User: The target is the outer-membrane lipoprotein LolB from Pseudomonadota: MTLLRHLIGIGMLGILLAGCGNQSTKPDLPARPARESISRFALDGRMAISQAGRSNTLRISWEHTPASDLIGFASPLGNQLAELQRDAQGARWTSADGERREAGSADQLMARLTETPVPLDSLALWVLGRIGSQAEVIQRDPFGRLLIAVEQAWTVRITSYENDSVNALPATLEAERPGLRVKLAIEAWQP

The starting design is a 92-residue minibinder: DDDEVERFARRFFERLGFALKLFRNGNEWRLVAWFRAPSGNWFALTLKLRRLPDGRVVLESSKVSSDDPDEEGEREAEPIAEAFRRELERLQ

This is the structural model for those sequences.
């Protein structure tokens, strides 16, 4: 009885695992410009933050221009939790309960909110498959696209791209330091 | 052998209390070791190792990455990279 139950459970789990992970990107995506030419974007996705063995998942929306950022954070069910704004005047954080925080820069603001903040200017490059000039490239794929880099003491890994085009944008990436991992799954790009 | 080099690297940084990620590509290793400077800033020491044709493994280069542009990390990392180089040479 017990042994048969274990064998059946193992077989069912194996079948479920074999059925997972096959994700096809859009086969007819428009040709993208060179990633280096992209200065503005909007994205929607999911973010998983793992710290001290615990993981929390958020929905994220991000509108980026050279002069501004607007980042919305929501629960998995869609309830708004917080908003981050940056512009020429500085950076502002507003939580759903009305709590507000401000700083002269997004990095300064994030340092007040968390012990190990992901740098926003660098993240804006990473989501495009780019890195800053001081970054160390660890690995590129056979198409020459970034896979692994070290920047500002973060290890950044692009875990998948939309497709095999040289100019394809990342679909999944993660940034890591000891004790902290941020995974981002990008579900939609604009343009 | 290649396992011996990897065990040495893990022991070296474990003694320092540093977290280590190791990436292997053919004859090369890329090691990323994280540490916190006395100031509390995070630094990442990246080491590139290469196996030479005669079979020896050398430290080819080192680089420090930081979330703070100050040079504190270079001062803290330089003796660590030098000690790594010397101990790697003794392994062989």
């Amino acid at each position: 009885m017990t042994l048969l139950r274990h064998l059946i459970g193992i077989g069912m789990l194996g079948i479920l695992l074999a059925g997972c992970g096959n994700q096809s990107t859009k086969p007819d995506l428009p040709a993208r410009p060179a990633r280096e030419s992209i200065s503005r974007f909007a994205l929607d996705g999911r973010m998983a933050i793992s710290q001290a063995g615990r993981s929390n998942t958020l929905r994220i929306s991000w509108e980026h221009t050279p002069a501004s950022d607007l980042i919305g954070f929501a629960s998995p069910l869609g309830n708004q939790l917080a908003e981050l704004q940056r512009d020429a005047q500085g950076a502002r954080w507003t939580s759903a309960d009305g709590e507000r925080r401000e700083a002269g820069s997004a990095d300064q603001l994030m340092a007040r909110l968390t012990e190990t903040p992901v740098p926003l200017d660098s993240l804006a490059l990473w989501v495009l498959g780019r890195i800053g000039s001081q970054a160390e490239v660890i690995q590129r794929d056979p198409f020459g696209r970034l896979l692994i880099a070290v920047e500002q003491a973060w290890t950044v890994r692009i875990t998948s791209y939309e497709n095999d085009s040289v100019n394809a944008l990342p679909a999944t990436l993660e940034a890591e330091r000891p004790g902290l991992r941020v995974k981002l799954a990008i579900e939609a790009w604009q343009p | 052998d290649d396992d011996e080099v990897e065990r040495f690297a893990r022991r070296f940084f474990e003694r320092l209390g540093f977290a280590l990620k190791l990436f292997r590509n053919g004859n090369e290793w890329r090691l990323v070791a994280w540490f916190r400077a006395p100031s509390g800033n995070w630094f990442a020491l990246t080491l590139k190792l290469r196996r030479l044709p005669d079979g020896r493994v050398v430290l080819e280069s080192s680089k420090v990455s930081s979330d703070d542009p100050d040079e504190e990390g270079e001062r803290e990392a330089e003796p660590i990279a030098e000690a790594f180089r010397r101990e790697l040479e003794r392994l062989q």

Where do they meet?

Model: The binder's four strands lie against LolB's strands and loops. Binder Phe23, Val32 and Ala44 cover a nonpolar patch formed by target Ile138, Ile148, Val150 and Ala153, while binder Trp34 and Trp42 meet target Pro178. Salt bridges reach target Glu136, Glu176 and Arg177. Every structure and outcome here is a computed prediction, with no laboratory measurement behind it.

User: What do the binder substitutions Trp34Tyr + Ser66Ala do?

Model: The score is about level, so the starting design stays. On strand 2, tyrosine trades tryptophan's hydrogen bond to the backbone of target Ala153 for one to target Thr155. Binder loop position 66 only grazes LolB either way, and binder Lys63 loses its salt bridge to target Glu136.

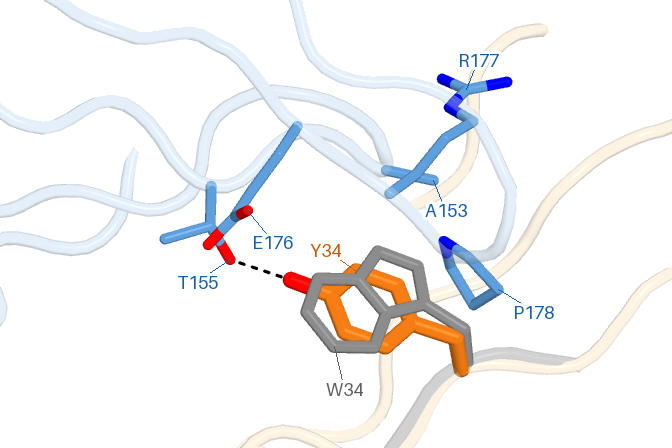
Trp34Tyr is shown with the old side chain gray, the new one orange, and target residues including Ala153, Thr155 and Pro178 blue. In every panel, a dashed line is a polar contact in that particular model; the text goes by what most predictions agree on, which may be fewer bonds.

User: What about Arg30His + Trp34Tyr?

Model: This design is superior by the score and becomes the best design so far, carrying both substitutions forward. On strand 2, histidine keeps arginine's contact with target Ile138 but gives up its salt bridge to Glu136 and hydrogen bond to the Val137 backbone. Binder Tyr34 again bonds to target Thr155, and binder Lys63 again loses its salt bridge. These contacts leave the gain unexplained, and neither substitution is isolated.

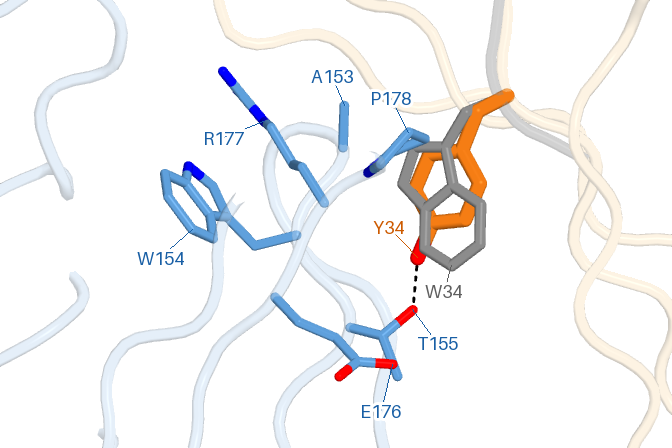
Trp34Tyr appears beside target Ala153, Thr155 and Pro178.

User: And Lys63Gln + Ser66Ala?

Model: It roughly ties with the best design so far, and neither substitution is kept. On strand 4, lysine's hydrogen bonds to the backbone of target Gln134 and Ala135 give way to glutamine resting against Glu136. Binder Asp67 gains a backbone hydrogen bond to target Gln152, perhaps compensating, while binder position 66 stays peripheral.

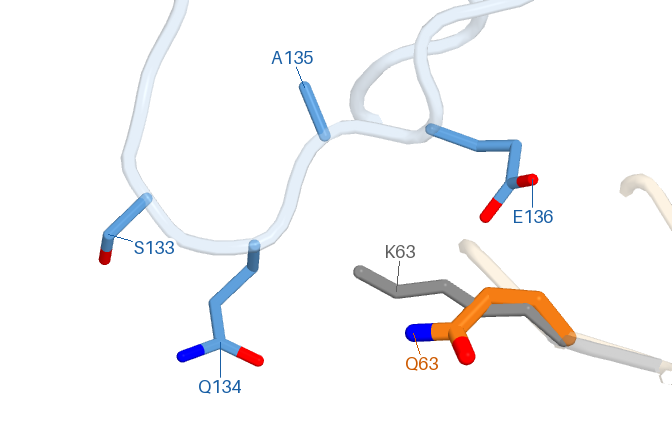
Lys63Gln is drawn with target Gln134, Ala135 and Glu136.

User: How does Val32Ile fare?

Model: The score is essentially unchanged, so valine stays. Both side chains reach from strand 2 to target Val150, suggesting that the extra carbon fits but adds little.

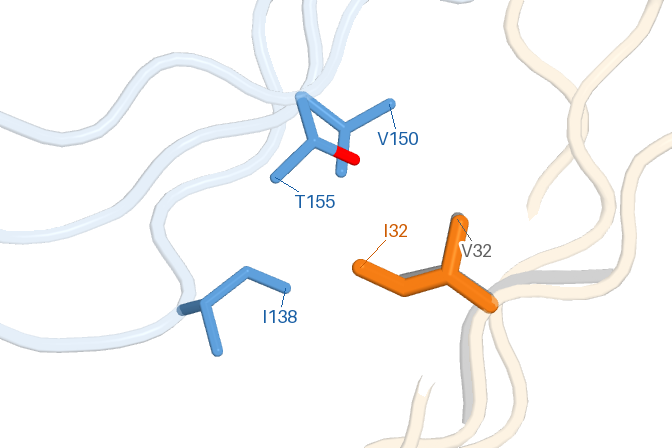
Val32Ile is shown near target Ile138, Val150 and Thr155.

User: What happens with Phe23Glu + Asp67Asn?

Model: The design is far inferior by the score and is dropped. No reliable binding arrangement is predicted, so only the old contacts offer clues. Binder Phe23, on strand 1, covers target Ile138 and Ile148, and binder Asp67 pairs with target Arg177. Putting a charge against nonpolar residues and neutralizing a salt bridge could both hurt.

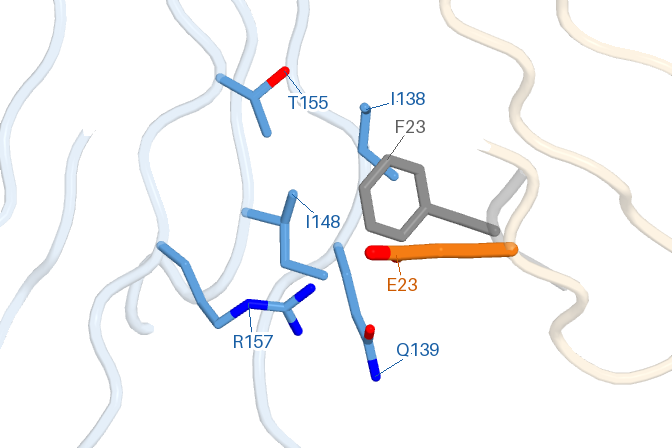
Phe23Glu is overlaid on the earlier design's pose, near target Ile138 and Ile148.

User: And Ala19Arg + Tyr34Phe?

Model: By the score it is inferior, so it is set aside. Arginine on strand 1 touches target Pro178, as alanine does. Phenylalanine lies against target Ala153 and Pro178 but lacks the hydroxyl that bonds to Thr155. That loss may matter, though the arginine could also contribute.

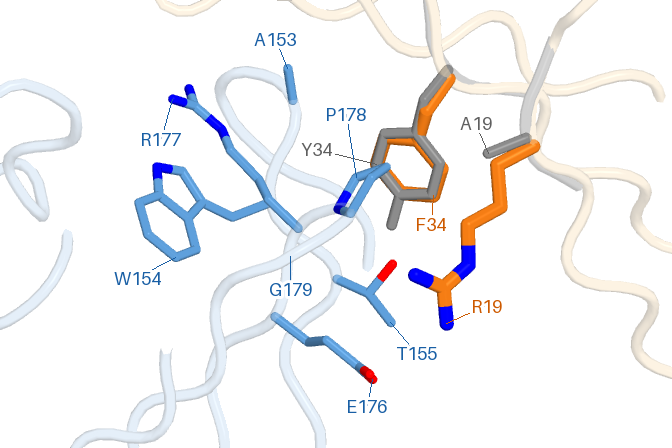
Ala19Arg + Tyr34Phe is shown with target Ala153, Thr155 and Pro178.

User: What about Val32Tyr + Tyr34Leu?

Model: This pair is far inferior by the score and is discarded. The binder cannot be placed with confidence. Tyrosine may be too bulky against target Val150, while leucine has neither a ring for target Pro178 nor a hydroxyl for Thr155.

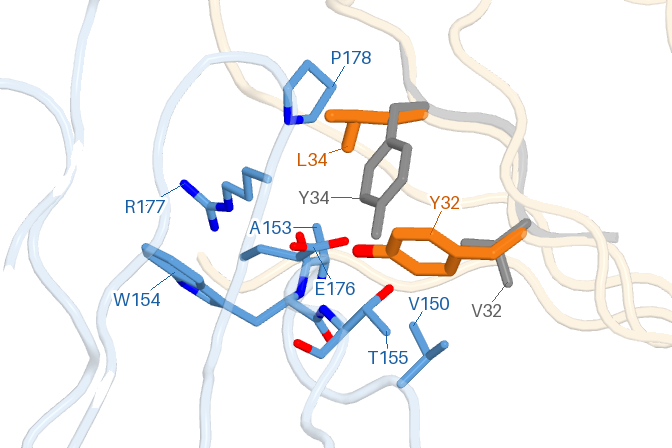
Val32Tyr + Tyr34Leu is laid onto the earlier design's pose, beside target Val150, Thr155 and Pro178.

User: What does Phe43Pro do?

Model: The result is inferior by the score, so phenylalanine stays. Either residue only brushes target Ala153, but contacts shift elsewhere: binder Ala19 leaves target Pro178, and binder Trp42 leaves target Arg177. Proline lacks a backbone amide hydrogen and plausibly distorts strand 3.

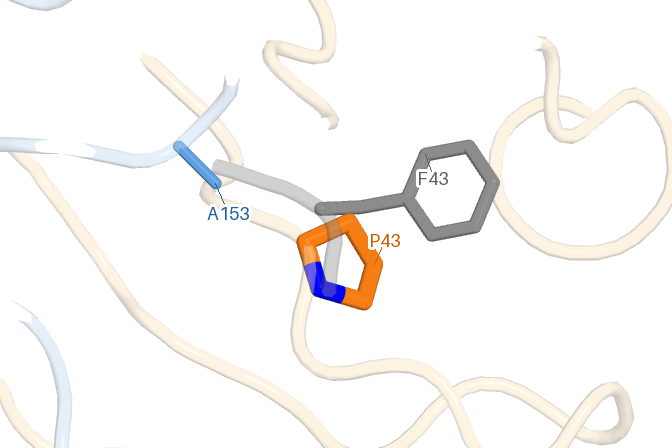
Phe43Pro appears next to target Ala153.

User: How about Ala19Ser + Val32Arg?

Model: It is far inferior by the score and is not kept. Its position on LolB is uncertain. The original side chains meet target Pro178 and Val150, nonpolar partners that probably suit a hydroxyl and a long, charged side chain poorly.

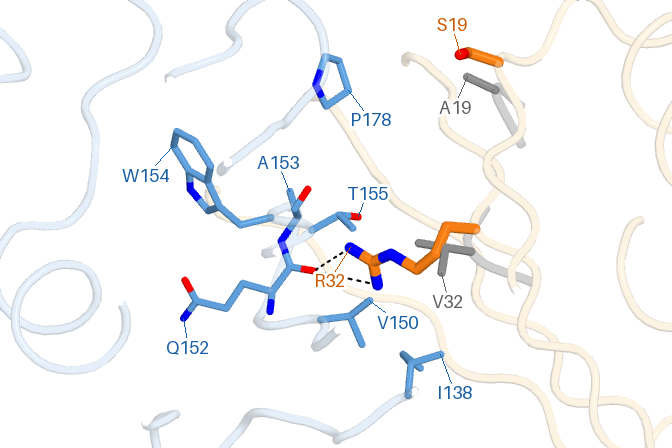
Ala19Ser + Val32Arg is drawn with target Ile138, Val150 and Pro178.

User: And Phe23Met + Trp42Val?

Model: Far inferior by the score, this design is dropped. No dependable complex emerges. Both replacements are hydrophobic, but they remove the rings covering target Ile138 and Ile148 and, from strand 3, target Arg177 and Pro178. Broad aromatic surfaces may matter at either site or both.

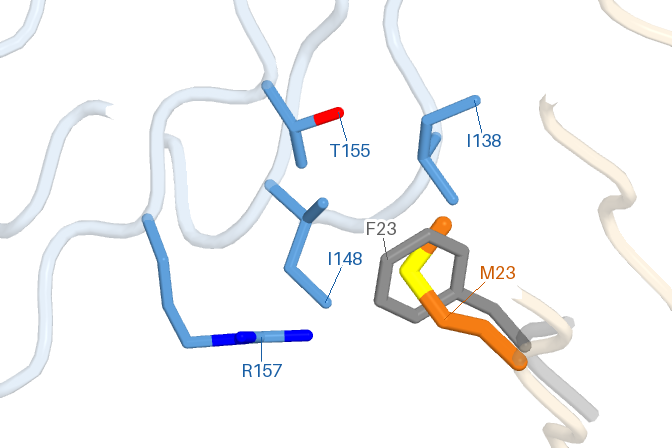
Phe23Met is shown near target Ile138, Ile148 and Thr155.

User: What comes of Ala44Leu?

Model: Leucine is inferior by the score, so alanine remains. From strand 3, alanine touches target Ala153, while leucine also reaches Val150 and Trp154. However, binder Ser65 loses its hydrogen bond to the backbone of target Ala153, and binder Thr46 leaves target Glu136. The added bulk seems to displace its neighbors.

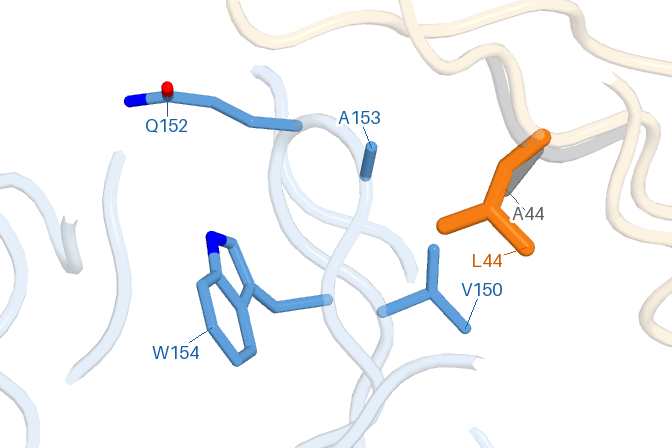
Ala44Leu appears with target Val150, Ala153 and Trp154.

User: What about Tyr34Phe + Lys63Asn?

Model: By the score this is far inferior, and neither is kept. Phenylalanine again loses the bond to target Thr155. Asparagine bonds to target Glu136 in place of lysine's bonds to the Gln134 and Ala135 backbone. Binder Ser65 and Ala19 also lose their links to target Ala153 and Pro178, respectively, so several losses may add up.

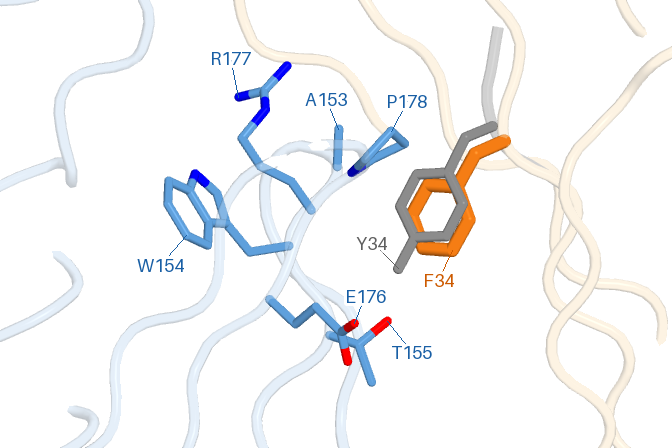
Tyr34Phe is drawn beside target Ala153, Thr155 and Pro178.

User: And Trp42Leu + Ala44Leu?

Model: The combination is far inferior by the score and is set aside. Its new contacts cannot be reliably predicted. Since Ala44Leu alone costs less, removing tryptophan's broad cover of target Arg177 and Pro178 probably adds to the damage.

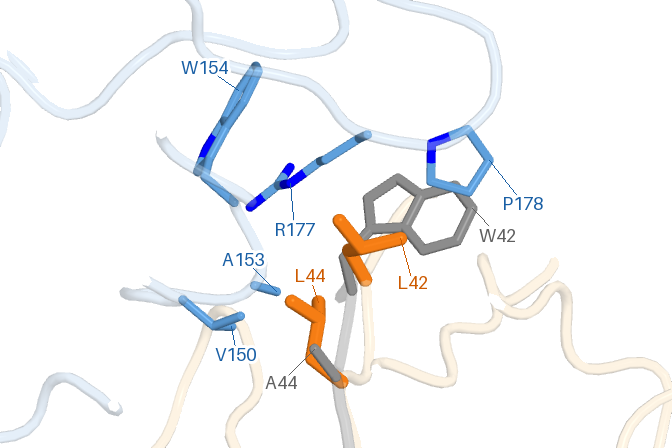
Trp42Leu + Ala44Leu is overlaid on the earlier design's pose, with target Ala153, Arg177 and Pro178.

User: How does Val32Phe + Trp42Gln do?

Model: It is far inferior by the score, leaving the best design so far in place. The prediction finds no convincing fit. Phenylalanine may crowd target Val150, and flexible, polar glutamine is probably a poor replacement for a ring against target Arg177 and Pro178.

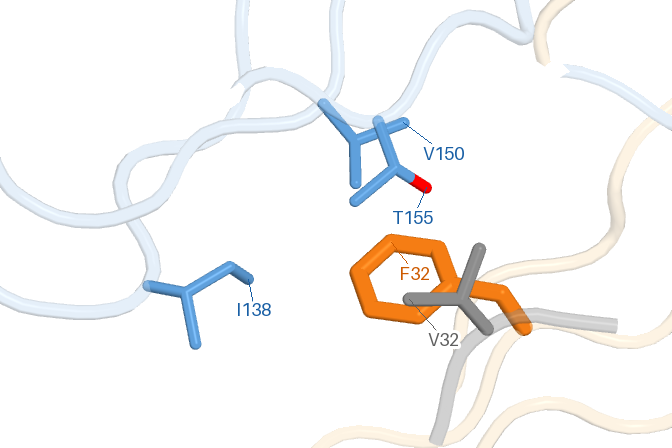
Val32Phe is shown with target Ile138, Val150 and Thr155.

User: What about Val32Leu + Ser65Gln?

Model: This one is inferior by the score and is not adopted. Leucine touches target Ile138 as well as Val150. On strand 4, glutamine bonds to the backbone of target Val150, Glu151 and Gln152, replacing serine's bond to Ala153. The added contacts do not explain the decline.

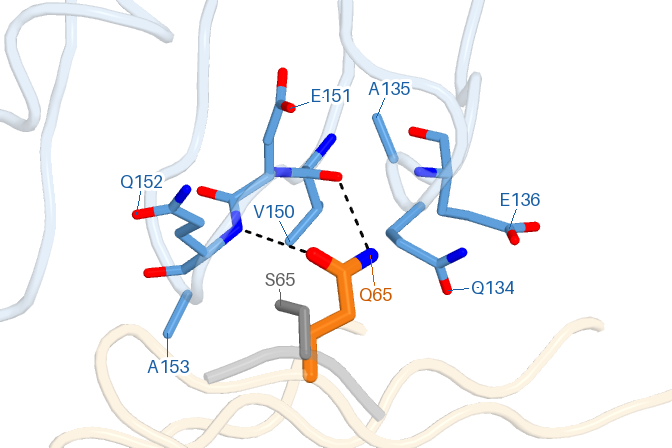
Ser65Gln appears near target Val150, Glu151, Gln152 and Ala153.

User: And Phe23Val + Trp42Thr?

Model: The score marks it as far inferior, so both aromatic residues stay. Valine still meets target Ile138 and Ile148, while threonine keeps target Arg177 but loses Pro178. Binder Asn25 gains hydrogen bonds to target Ile138 and Gln139, apparently too little to offset the smaller side chains.

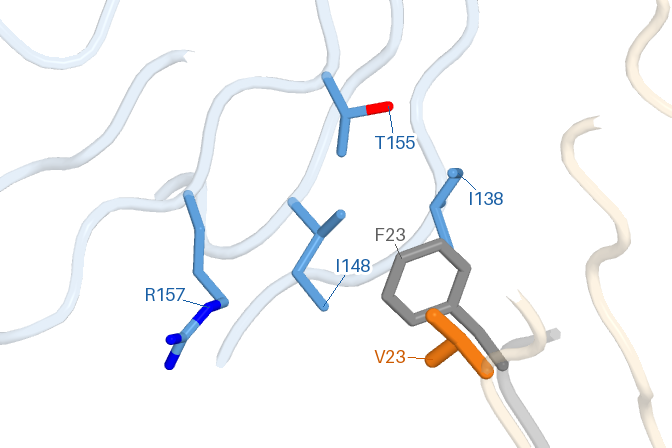
Phe23Val is drawn with target Ile138 and Ile148.

User: What does Thr46Val do?

Model: It is superior by the score and becomes the best design so far. This strand 3 position switches from touching target Glu136 to touching Val150. Binder Lys63 regains its salt bridge with target Glu136 and loses its bond to the Gln134 backbone. Swapping a hydroxyl for a methyl probably extends the nonpolar contact with little added bulk.

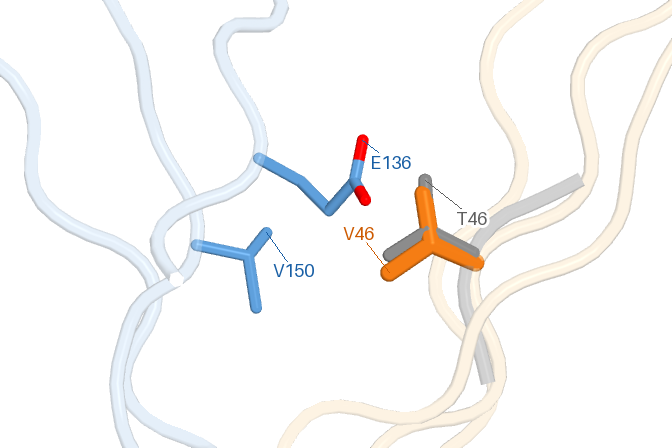
Thr46Val is shown with target Glu136 and Val150.

User: Which design is best overall?

Model: Arg30His + Trp34Tyr + Thr46Val is superior to the start by the score and has a confidently predicted interface: DDDEVERFARRFFERLGFALKLFRNGNEWHLVAYFRAPSGNWFALVLKLRRLPDGRVVLESSKVSSDDPDEEGEREAEPIAEAFRRELERLQ

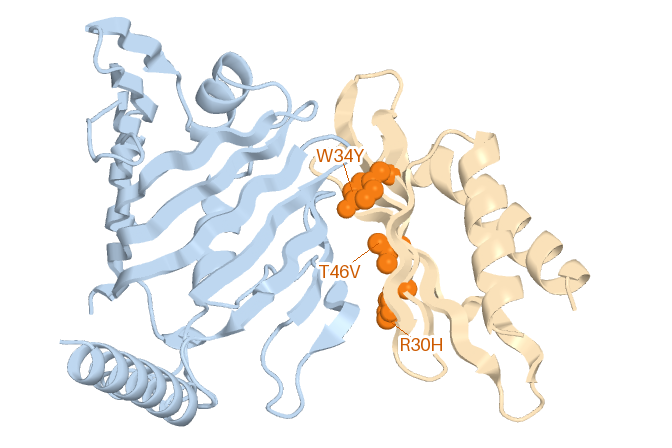
The whole final complex shows the target in pale blue and the binder in pale orange, with side chains that differ from the start as orange spheres.

User: What does LolB want from a binder?

Model: The predictions favor aromatic residues around compact nonpolar ones. Binder Phe23 covers target Ile138 and Ile148, and binder Trp42 covers target Arg177 and Pro178. Binder Tyr34 offers target Pro178 a ring and Thr155 a hydroxyl, while binder His30 rests on target Ile138. The evidence for all four comes from paired substitutions.

Against target Val150 and Ala153, the predictions favor valine or isoleucine at binder position 32, alanine at 44 and valine at 46. Around these, binder Lys21, Lys63 and Asp67 pair with target Glu176, Glu136 and Arg177, respectively, and binder Ser65 bonds to the target backbone.

They disfavor leucine at binder position 44 and proline at 43. Less certainly, they argue against removing the aromatic rings or the tyrosine hydroxyl, and against a ring or a positive charge at binder position 32.